Mutating a nanobody against a RelE/ParE family toxin

The surface covered by this nanobody is mostly helical, formed by the toxin's C-terminal region together with a short stretch near its N-terminus, and it mixes aliphatic side chains with charged ones. The target is a type II toxin-antitoxin system RelE/ParE family toxin from Fastidiosibacteraceae. Every structure here is a model, and every statement about binding is a prediction drawn from the modelled interface rather than a measurement.

Target sequence: MRNYKIKKFASESKHISDADLKETLNYFASLDDLGKQRYSLGGSLYKLKVATDNKGKSGSSRTIIVFSDGVVCYWVHCFKKNEKENFTKRELVDFKKLSSILLSLSDSDVQTLIADKKLFEVI

Starting nanobody: QVQLVETGGGLVQPGGSLRLSCAASGFNFRLSIPGWARQVPGKGLEWVSYIILINITDYQDSVKGRFTISRDNAKSTVYLQMNSLKPEDTAVYYCATNDDIGEFGEVMDSWGQGTQVTVSS

A model of the two together, with the target as the first chain:
Amino acid sequence: MRNYKIKKFASESKHISDADLKETLNYFASLDDLGKQRYSLGGSLYKLKVATDNKGKSGSSRTIIVFSDGVVCYWVHCFKKNEKENFTKRELVDFKKLSSILLSLSDSDVQTLIADKKLFEVI
Amino acid sequence: QVQLVETGGGLVQPGGSLRLSCAASGFNFRLSIPGWARQVPGKGLEWVSYIILINITDYQDSVKGRFTISRDNAKSTVYLQMNSLKPEDTAVYYCATNDDIGEFGEVMDSWGQGTQVTVSS
Repeated sequence: MRNYKIKKFASESKHISDADLKETLNYFASLDDLGKQRYSLGGSLYKLKVATDNKGKSGSSRTIIVFSDGVVCYWVHCFKKNEKENFTKRELVDFKKLSSILLSLSDSDVQTLIADKKLFEVI
Repeated sequence: QVQLVETGGGLVQPGGSLRLSCAASGFNFRLSIPGWARQVPGKGLEWVSYIILINITDYQDSVKGRFTISRDNAKSTVYLQMNSLKPEDTAVYYCATNDDIGEFGEVMDSWGQGTQVTVSS
């Protein structure tokens, strides 16, 4: 399954390793449909908690992903648990627009965005 | 290098129409989020509209139903059709784009030089 982060997420998530992102995604992807639905925001959007270890201190970040099972994951937003838990109607509309963009990308589009440093592969 | 060139501004009477065009070059237009902003005399810069892909659009409330944004990816051009123009629509109109996926509306990386639209009797 292809795994990417958009430029905005990369800027927001400097405290999160790619290994932590991959571990979280592997767990989420292993859930059955009912298990995945518990994290759903609708429209292929999911809210996931990523556990982090920052200088020996445990912590977590909230993330928003665009996910197509067995195909691709895009990490699109990162925020702390002590920040806003609920999105406004406008914010959710904007994430759904972003989902539409990302799910429409061809492999060639993805490579163009990576070359332009607008998209980054999670390694 | 990124270039955005607006055309189609001018003087028009209230109730009239204008169509603005913005020719873009120097970046991947199809994967960008182009839009329009305006500098109203005595007010700050305000967003007018933007377009995602072919048909996902958004508009400032004051222009909804009167203005229509569209794009032609083959020509790397974004348009703003402005109908039922009012004196309060008088402004310098800027074409702008954001090529960072996930940043809509208010954050733009590149701007044109602007075209004057004047709505007056």

Residues are numbered sequentially along each chain, not by an antibody scheme. All mutations are in the binder, and each round modifies the current lead and is compared with it. The starting design cannot be placed on the target with confidence.

Round 1 introduces D100R in CDR3, where the aspartate has no reliable contacts to describe. In short, binding is likely worse. The arginine variant also lacks a dependable pose, so contacts offer no explanation.

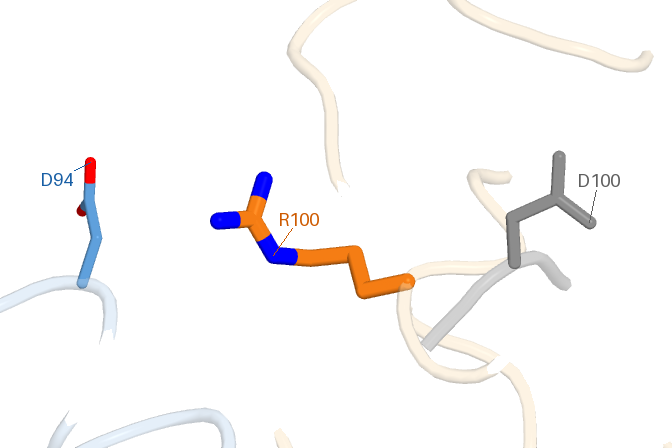
D100R near target Asp94, with the old binder laid onto the new pose; in the close-ups the old side chain is gray, the new one orange and target residues blue. Here and below, any dashes link polar atoms that lie close in one sampled model; the discussion ignores those that don't recur across predictions.

Round 2 replaces the same aspartate through D100L. In this variant, the predicted interaction is weakened. Its placement is again uncertain, leaving the cause unknown, and the starting design remains the current lead.

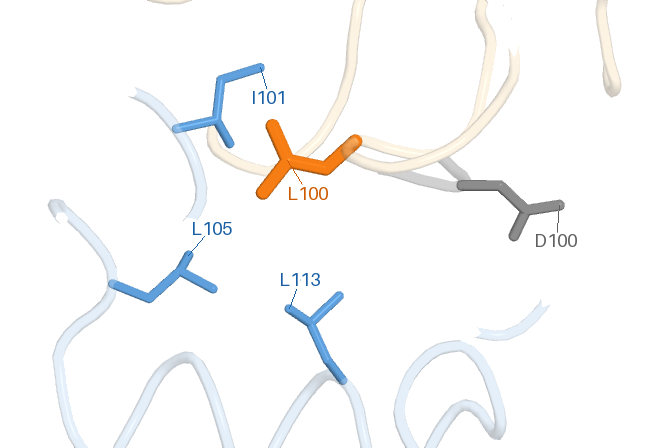
D100L near target Ile101, Leu105 and Leu113, with the old binder laid onto the new pose.

Round 3 makes G102L at a CDR3 glycine, likewise without established contacts. Its predicted effect is to strengthen binding greatly, and it becomes the current lead. The complex now has a credible pose, with the leucine against target Ile6, Leu98 and Leu102. It probably anchors the loop by covering a hydrophobic patch that glycine, lacking a side chain, cannot fill.

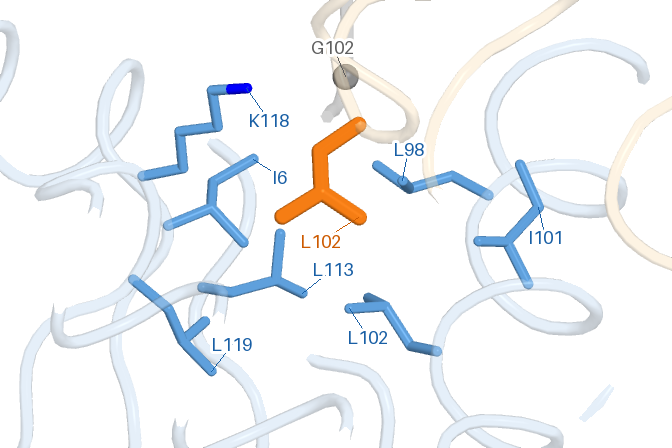
G102L among target Ile6, Leu98, Leu102 and their neighbours.

Round 4 tests D99R in CDR3, where the aspartate has a backbone hydrogen bond to target Lys118. The variant shows essentially unchanged predicted binding and is not kept. Arginine only grazes Lys118, and binder Leu102 loses contact with target Leu98, changes the outcome does not reflect.

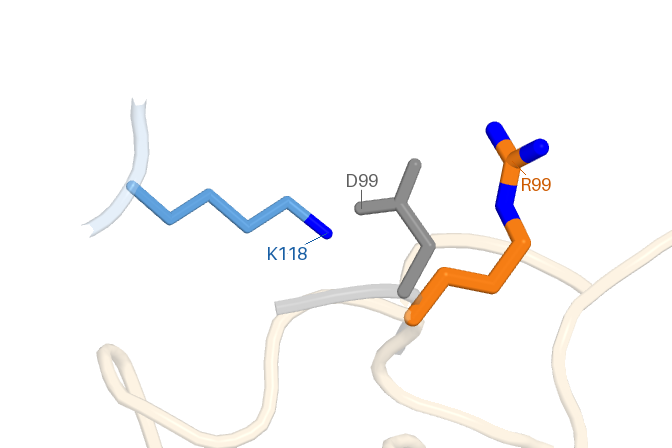
D99R beside target Lys118.

Round 5 applies L31I to a CDR1 leucine resting on target Asp109, Thr112 and Leu113. Predicted binding moves downward. Isoleucine retains only Thr112, which suggests that branching close to the backbone costs it the leucine's reach.

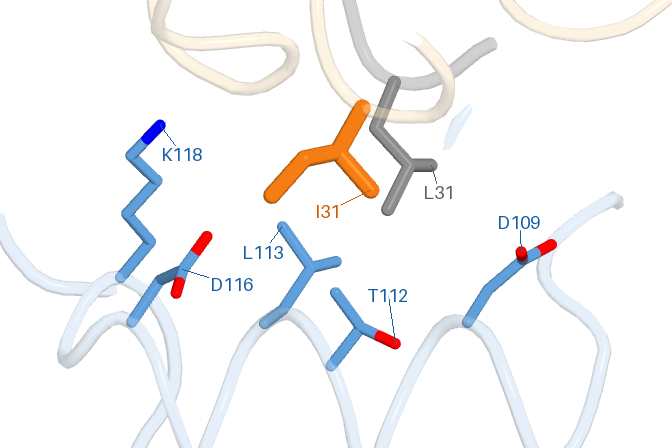
L31I with target Asp109, Thr112 and Leu113.

Round 6 makes N28Q in CDR1, where the asparagine just brushes target Thr112. Against the current lead, the computed outcome is about flat, and the mutation is set aside. Glutamine makes the same marginal contact, as fits a peripheral position, although binder Asp58 gains a salt bridge with target Arg90.

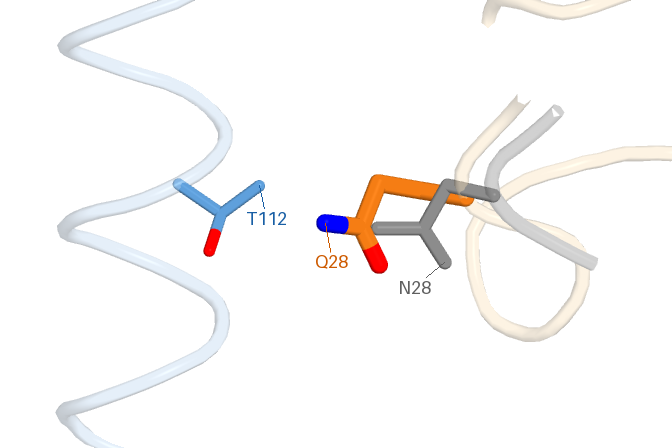
N28Q beside target Thr112.

Round 7 introduces L102V at the binder leucine lying against target Ile6, Leu98 and Leu102. The short verdict is likely worse binding. Valine keeps target Ile6 and Leu102 and adds Lys118, but loses Leu98, and is probably too short to span the patch.

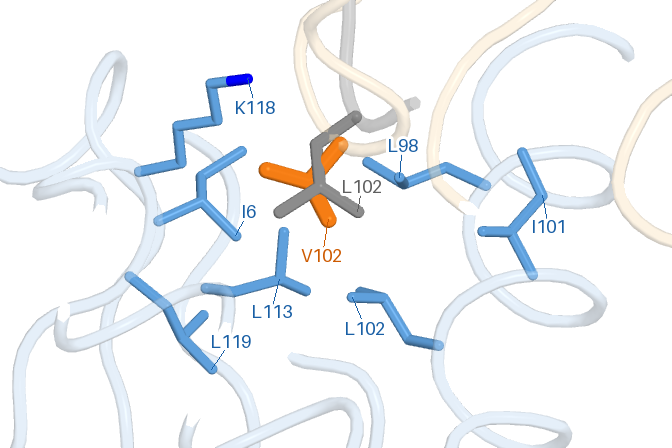
L102V among target Ile6, Leu98, Leu102 and Lys118.

Round 8 puts L102P at the same position, with the same three partners. In this variant, the modelled interaction is greatly weakened. No reliable pose remains; proline may both underfill the patch and constrain the loop's backbone. The current lead keeps its leucine.

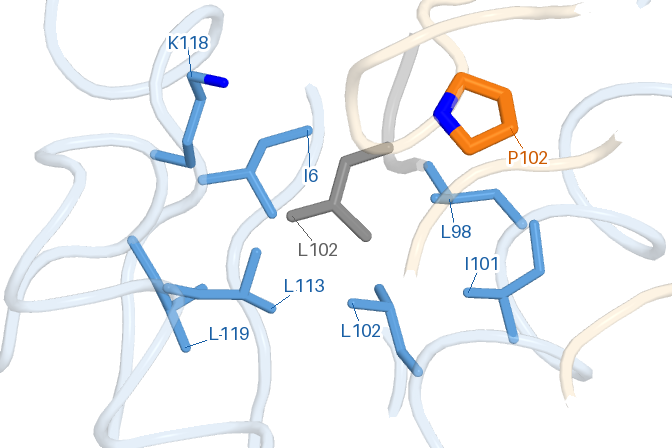
L102P with target Ile6, Leu98 and Leu102.

Round 9 combines R30S+D58T. Arg30 in CDR1 forms a salt bridge with target Asp109, and Asp58 in CDR2 forms one with target Lys97. The pair is predicted to weaken binding. Neither new residue holds a steady contact, and binder Ile56 leaves target Ile101. Lost charge pairing is a plausible cause, though the mutations cannot be weighed separately.

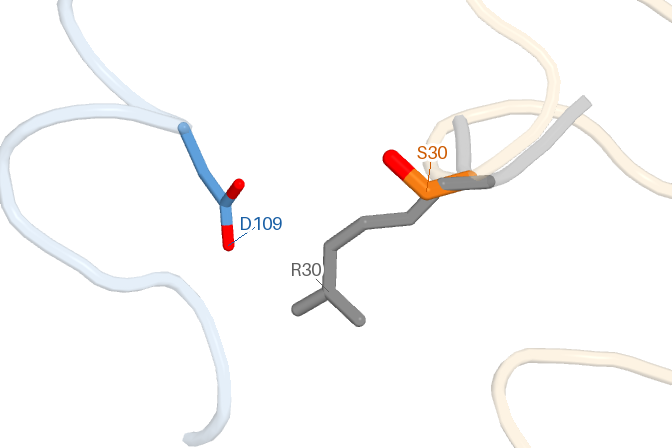
R30S near target Asp109.

Round 10 tests F104I in CDR3, where the phenylalanine lies across target Asp94, Lys97, Leu98 and Ile101. The variant shows improved predicted binding and becomes the current lead. Isoleucine keeps these partners, while binder Asp100 and Glu103 gain salt bridges with target Lys7, and binder Ile56 shifts from target Ser100 and Ile101 to Lys97. A smaller nonpolar side chain may let the loop settle more comfortably against the helix.

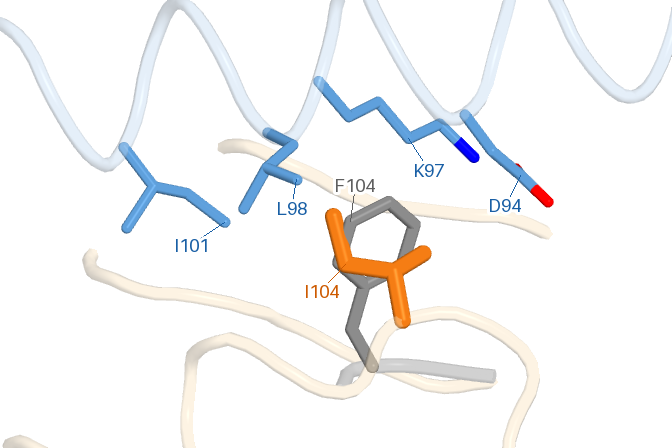
F104I against target Asp94, Lys97, Leu98 and Ile101.

Round 11 applies L53V to a CDR2 leucine that contacts target Ile101. The predicted direction for binding is downward. Valine makes no lasting contact, and binder Asp100 loses its bridge to target Lys7. The shorter, beta-branched side chain seems a poorer fit.

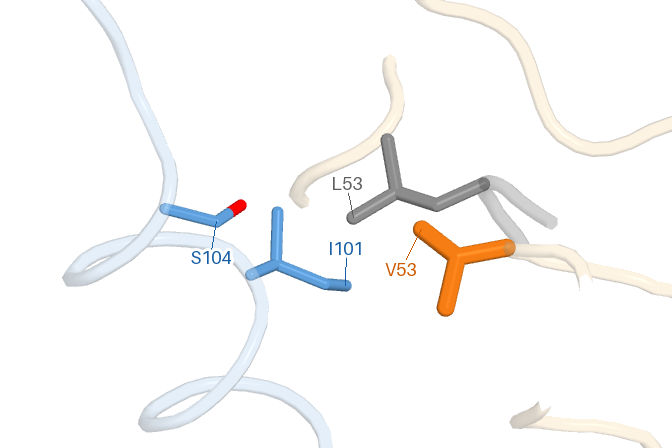
L53V near target Ile101 and Ser104.

Round 12 combines I54N+V107P, in CDR2 and CDR3 respectively, where neither original residue touches the target consistently. The computed outcome is positive for binding, and both mutations join the current lead. The replacements make no steady contact either, so contacts do not explain the gain. An effect on loop shape is possible, but neither mutation can be credited alone.

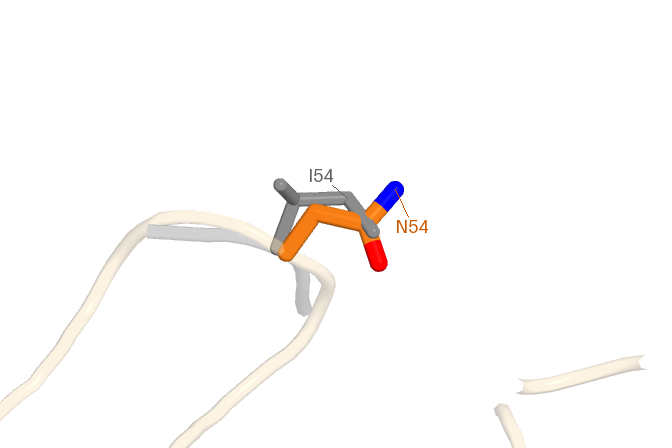
I54N, with no target residue close enough to be drawn.

Round 13 makes L31Q at the leucine on target Asp109, Thr112 and Leu113. In brief, binding is likely far worse. The model no longer places the binder confidently. Together with the isoleucine result, this suggests that the position needs both the shape and the nonpolar character of leucine.

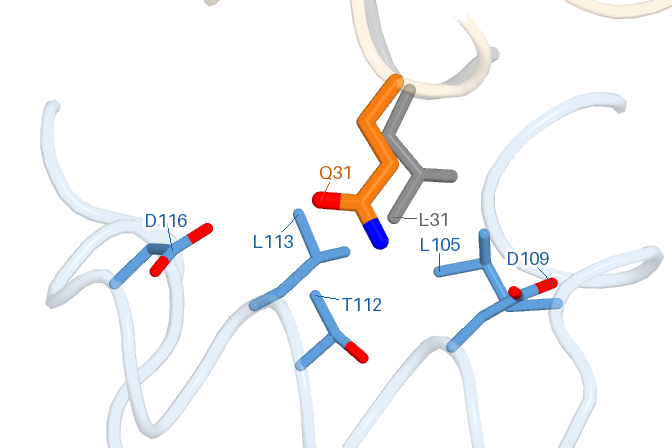
L31Q laid onto the earlier design's pose, near target Asp109, Thr112 and Leu113.

Round 14 introduces I56Q+D58Q in CDR2. Ile56 rests on target Lys97, and Asp58 forms salt bridges with target Arg90 and Lys97. In the double variant, the predicted interaction is much weaker. Gln56 hydrogen-bonds to target Ser100 and Gln58 to Lys97, but these neutral bonds apparently cannot replace the combined packing and charge pairing.

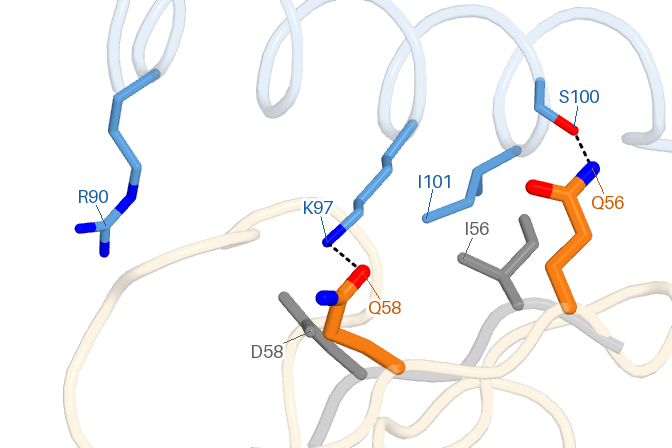
I56Q+D58Q with target Arg90, Lys97, Ser100 and Ile101.

Round 15 tests I52Y+G105F. Ile52 in CDR2 contacts target Ile101, and Gly105 in CDR3 skims target Asp94. Their joint predicted effect is to weaken binding. Tyr52 meets target Lys97 and Ile101, and Phe105 meets target Lys8, Asp94 and Phe95. Binder Asn54 gains a hydrogen bond to target Ser104, and binder Ile101 moves from target Ile101 to Leu113. However, binder Tyr50 loses its hydrogen bond to target Lys97, and binder Leu102 leaves target Leu98. The added bulk may displace better contacts than it creates.

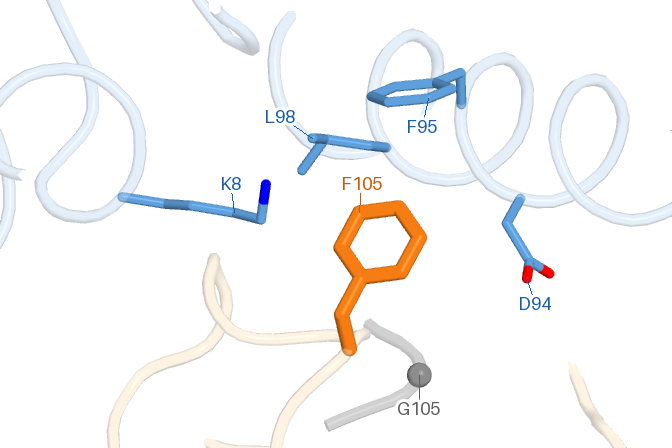
G105F with target Lys8, Asp94, Phe95 and Leu98.

Round 16 applies L53I to a leucine that, in the current lead, only lightly touches target Ile101 and Ser104. The variant shows reduced predicted binding. Isoleucine nevertheless sits against target Ile101, binder Asn54 hydrogen-bonds to target Ser100, and binder Ile101 reaches target Leu113. These gains do not explain the decline, though the valine result also hints that beta-branching is unwelcome here.

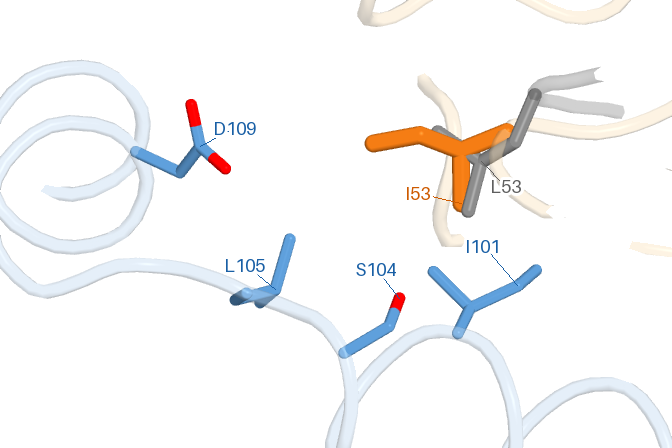
L53I near target Ile101, Ser104, Leu105 and Asp109.

Round 17 makes D100N, where the aspartate forms a salt bridge with target Lys7 and lies against Lys118. Predicted binding moves upward, and the variant becomes the current lead. Asparagine keeps the Lys118 contact and gives up the bridge, so contacts alone do not account for the improvement. It may be cheaper to shield from water than aspartate while remaining small and polar, unlike the arginine and leucine tried in the starting design.

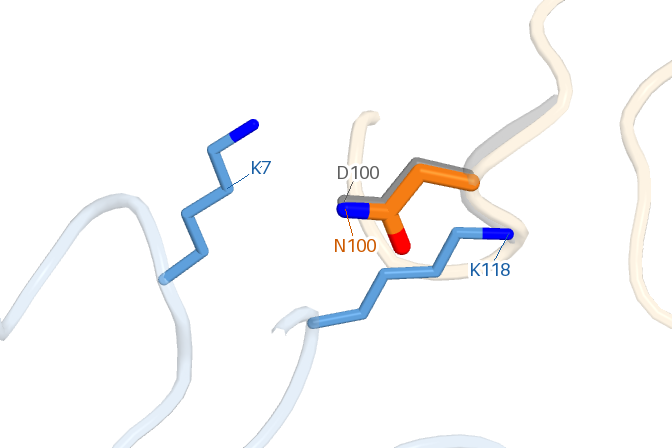
D100N with target Lys7 and Lys118.

Round 18 introduces I104H at the isoleucine on target Asp94, Lys97, Leu98 and Ile101. Against the current lead, the computed outcome is strongly negative. Histidine hydrogen-bonds to the backbone of target Asp94 and keeps the other contacts except target Ile101, while binder Ile56 picks up target Ser100. A polar ring probably suits this largely nonpolar spot less well than either isoleucine or phenylalanine.

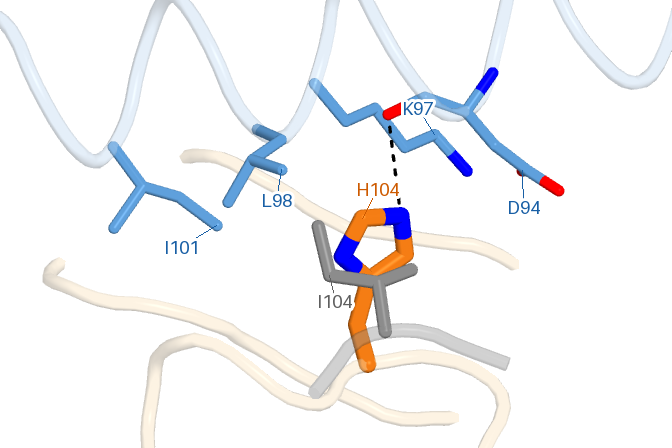
I104H against target Asp94, Lys97, Leu98 and Ile101.

The best design overall is that of round 17, which carries I54N+D100N+G102L+F104I+V107P. It has a confidently modelled interface and is predicted to bind far better than the start.

Final nanobody: QVQLVETGGGLVQPGGSLRLSCAASGFNFRLSIPGWARQVPGKGLEWVSYIILNNITDYQDSVKGRFTISRDNAKSTVYLQMNSLKPEDTAVYYCATNDNILEIGEPMDSWGQGTQVTVSS

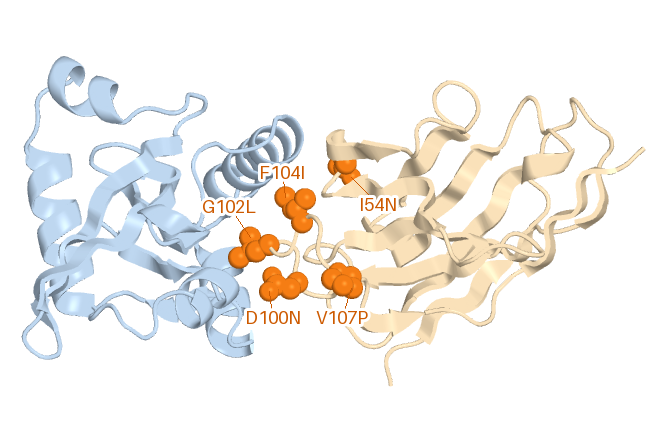
The whole final complex, with the target pale blue, the binder pale orange and side chains that differ from the start as orange spheres.

The predictions favor an aliphatic core for this target. In the binder, leucine at 102 covers target Ile6, Leu98 and Leu102, isoleucine at 104 lies along the helix from target Asp94 to Ile101, and leucine at 31 meets target Asp109, Thr112 and Leu113. Binder Ile52, Leu53, Ile56 and Ile101 gather around target Ile101.

Around this core, the favored design pairs binder Arg30 with target Asp109, binder Asp58 and Tyr50 with target Lys97, and binder Glu106 with target Lys8, although none of these binder residues is mutated on its own. Binder Asp99 and a small, neutral, polar residue at 100 meet target Lys118, while Asn54 and Pro107 are supported only as a pair.

The models disfavor beta-branched replacements for binder leucines 31, 53 and 102, proline at 102, and polar side chains at 31 and 104. They also disfavor the tested pairs that remove the charge of Asp58 or add aromatic bulk at 52 and 105. Across these rounds, a well-fitted nonpolar side chain appears to matter more to predicted binding than an extra hydrogen bond or salt bridge.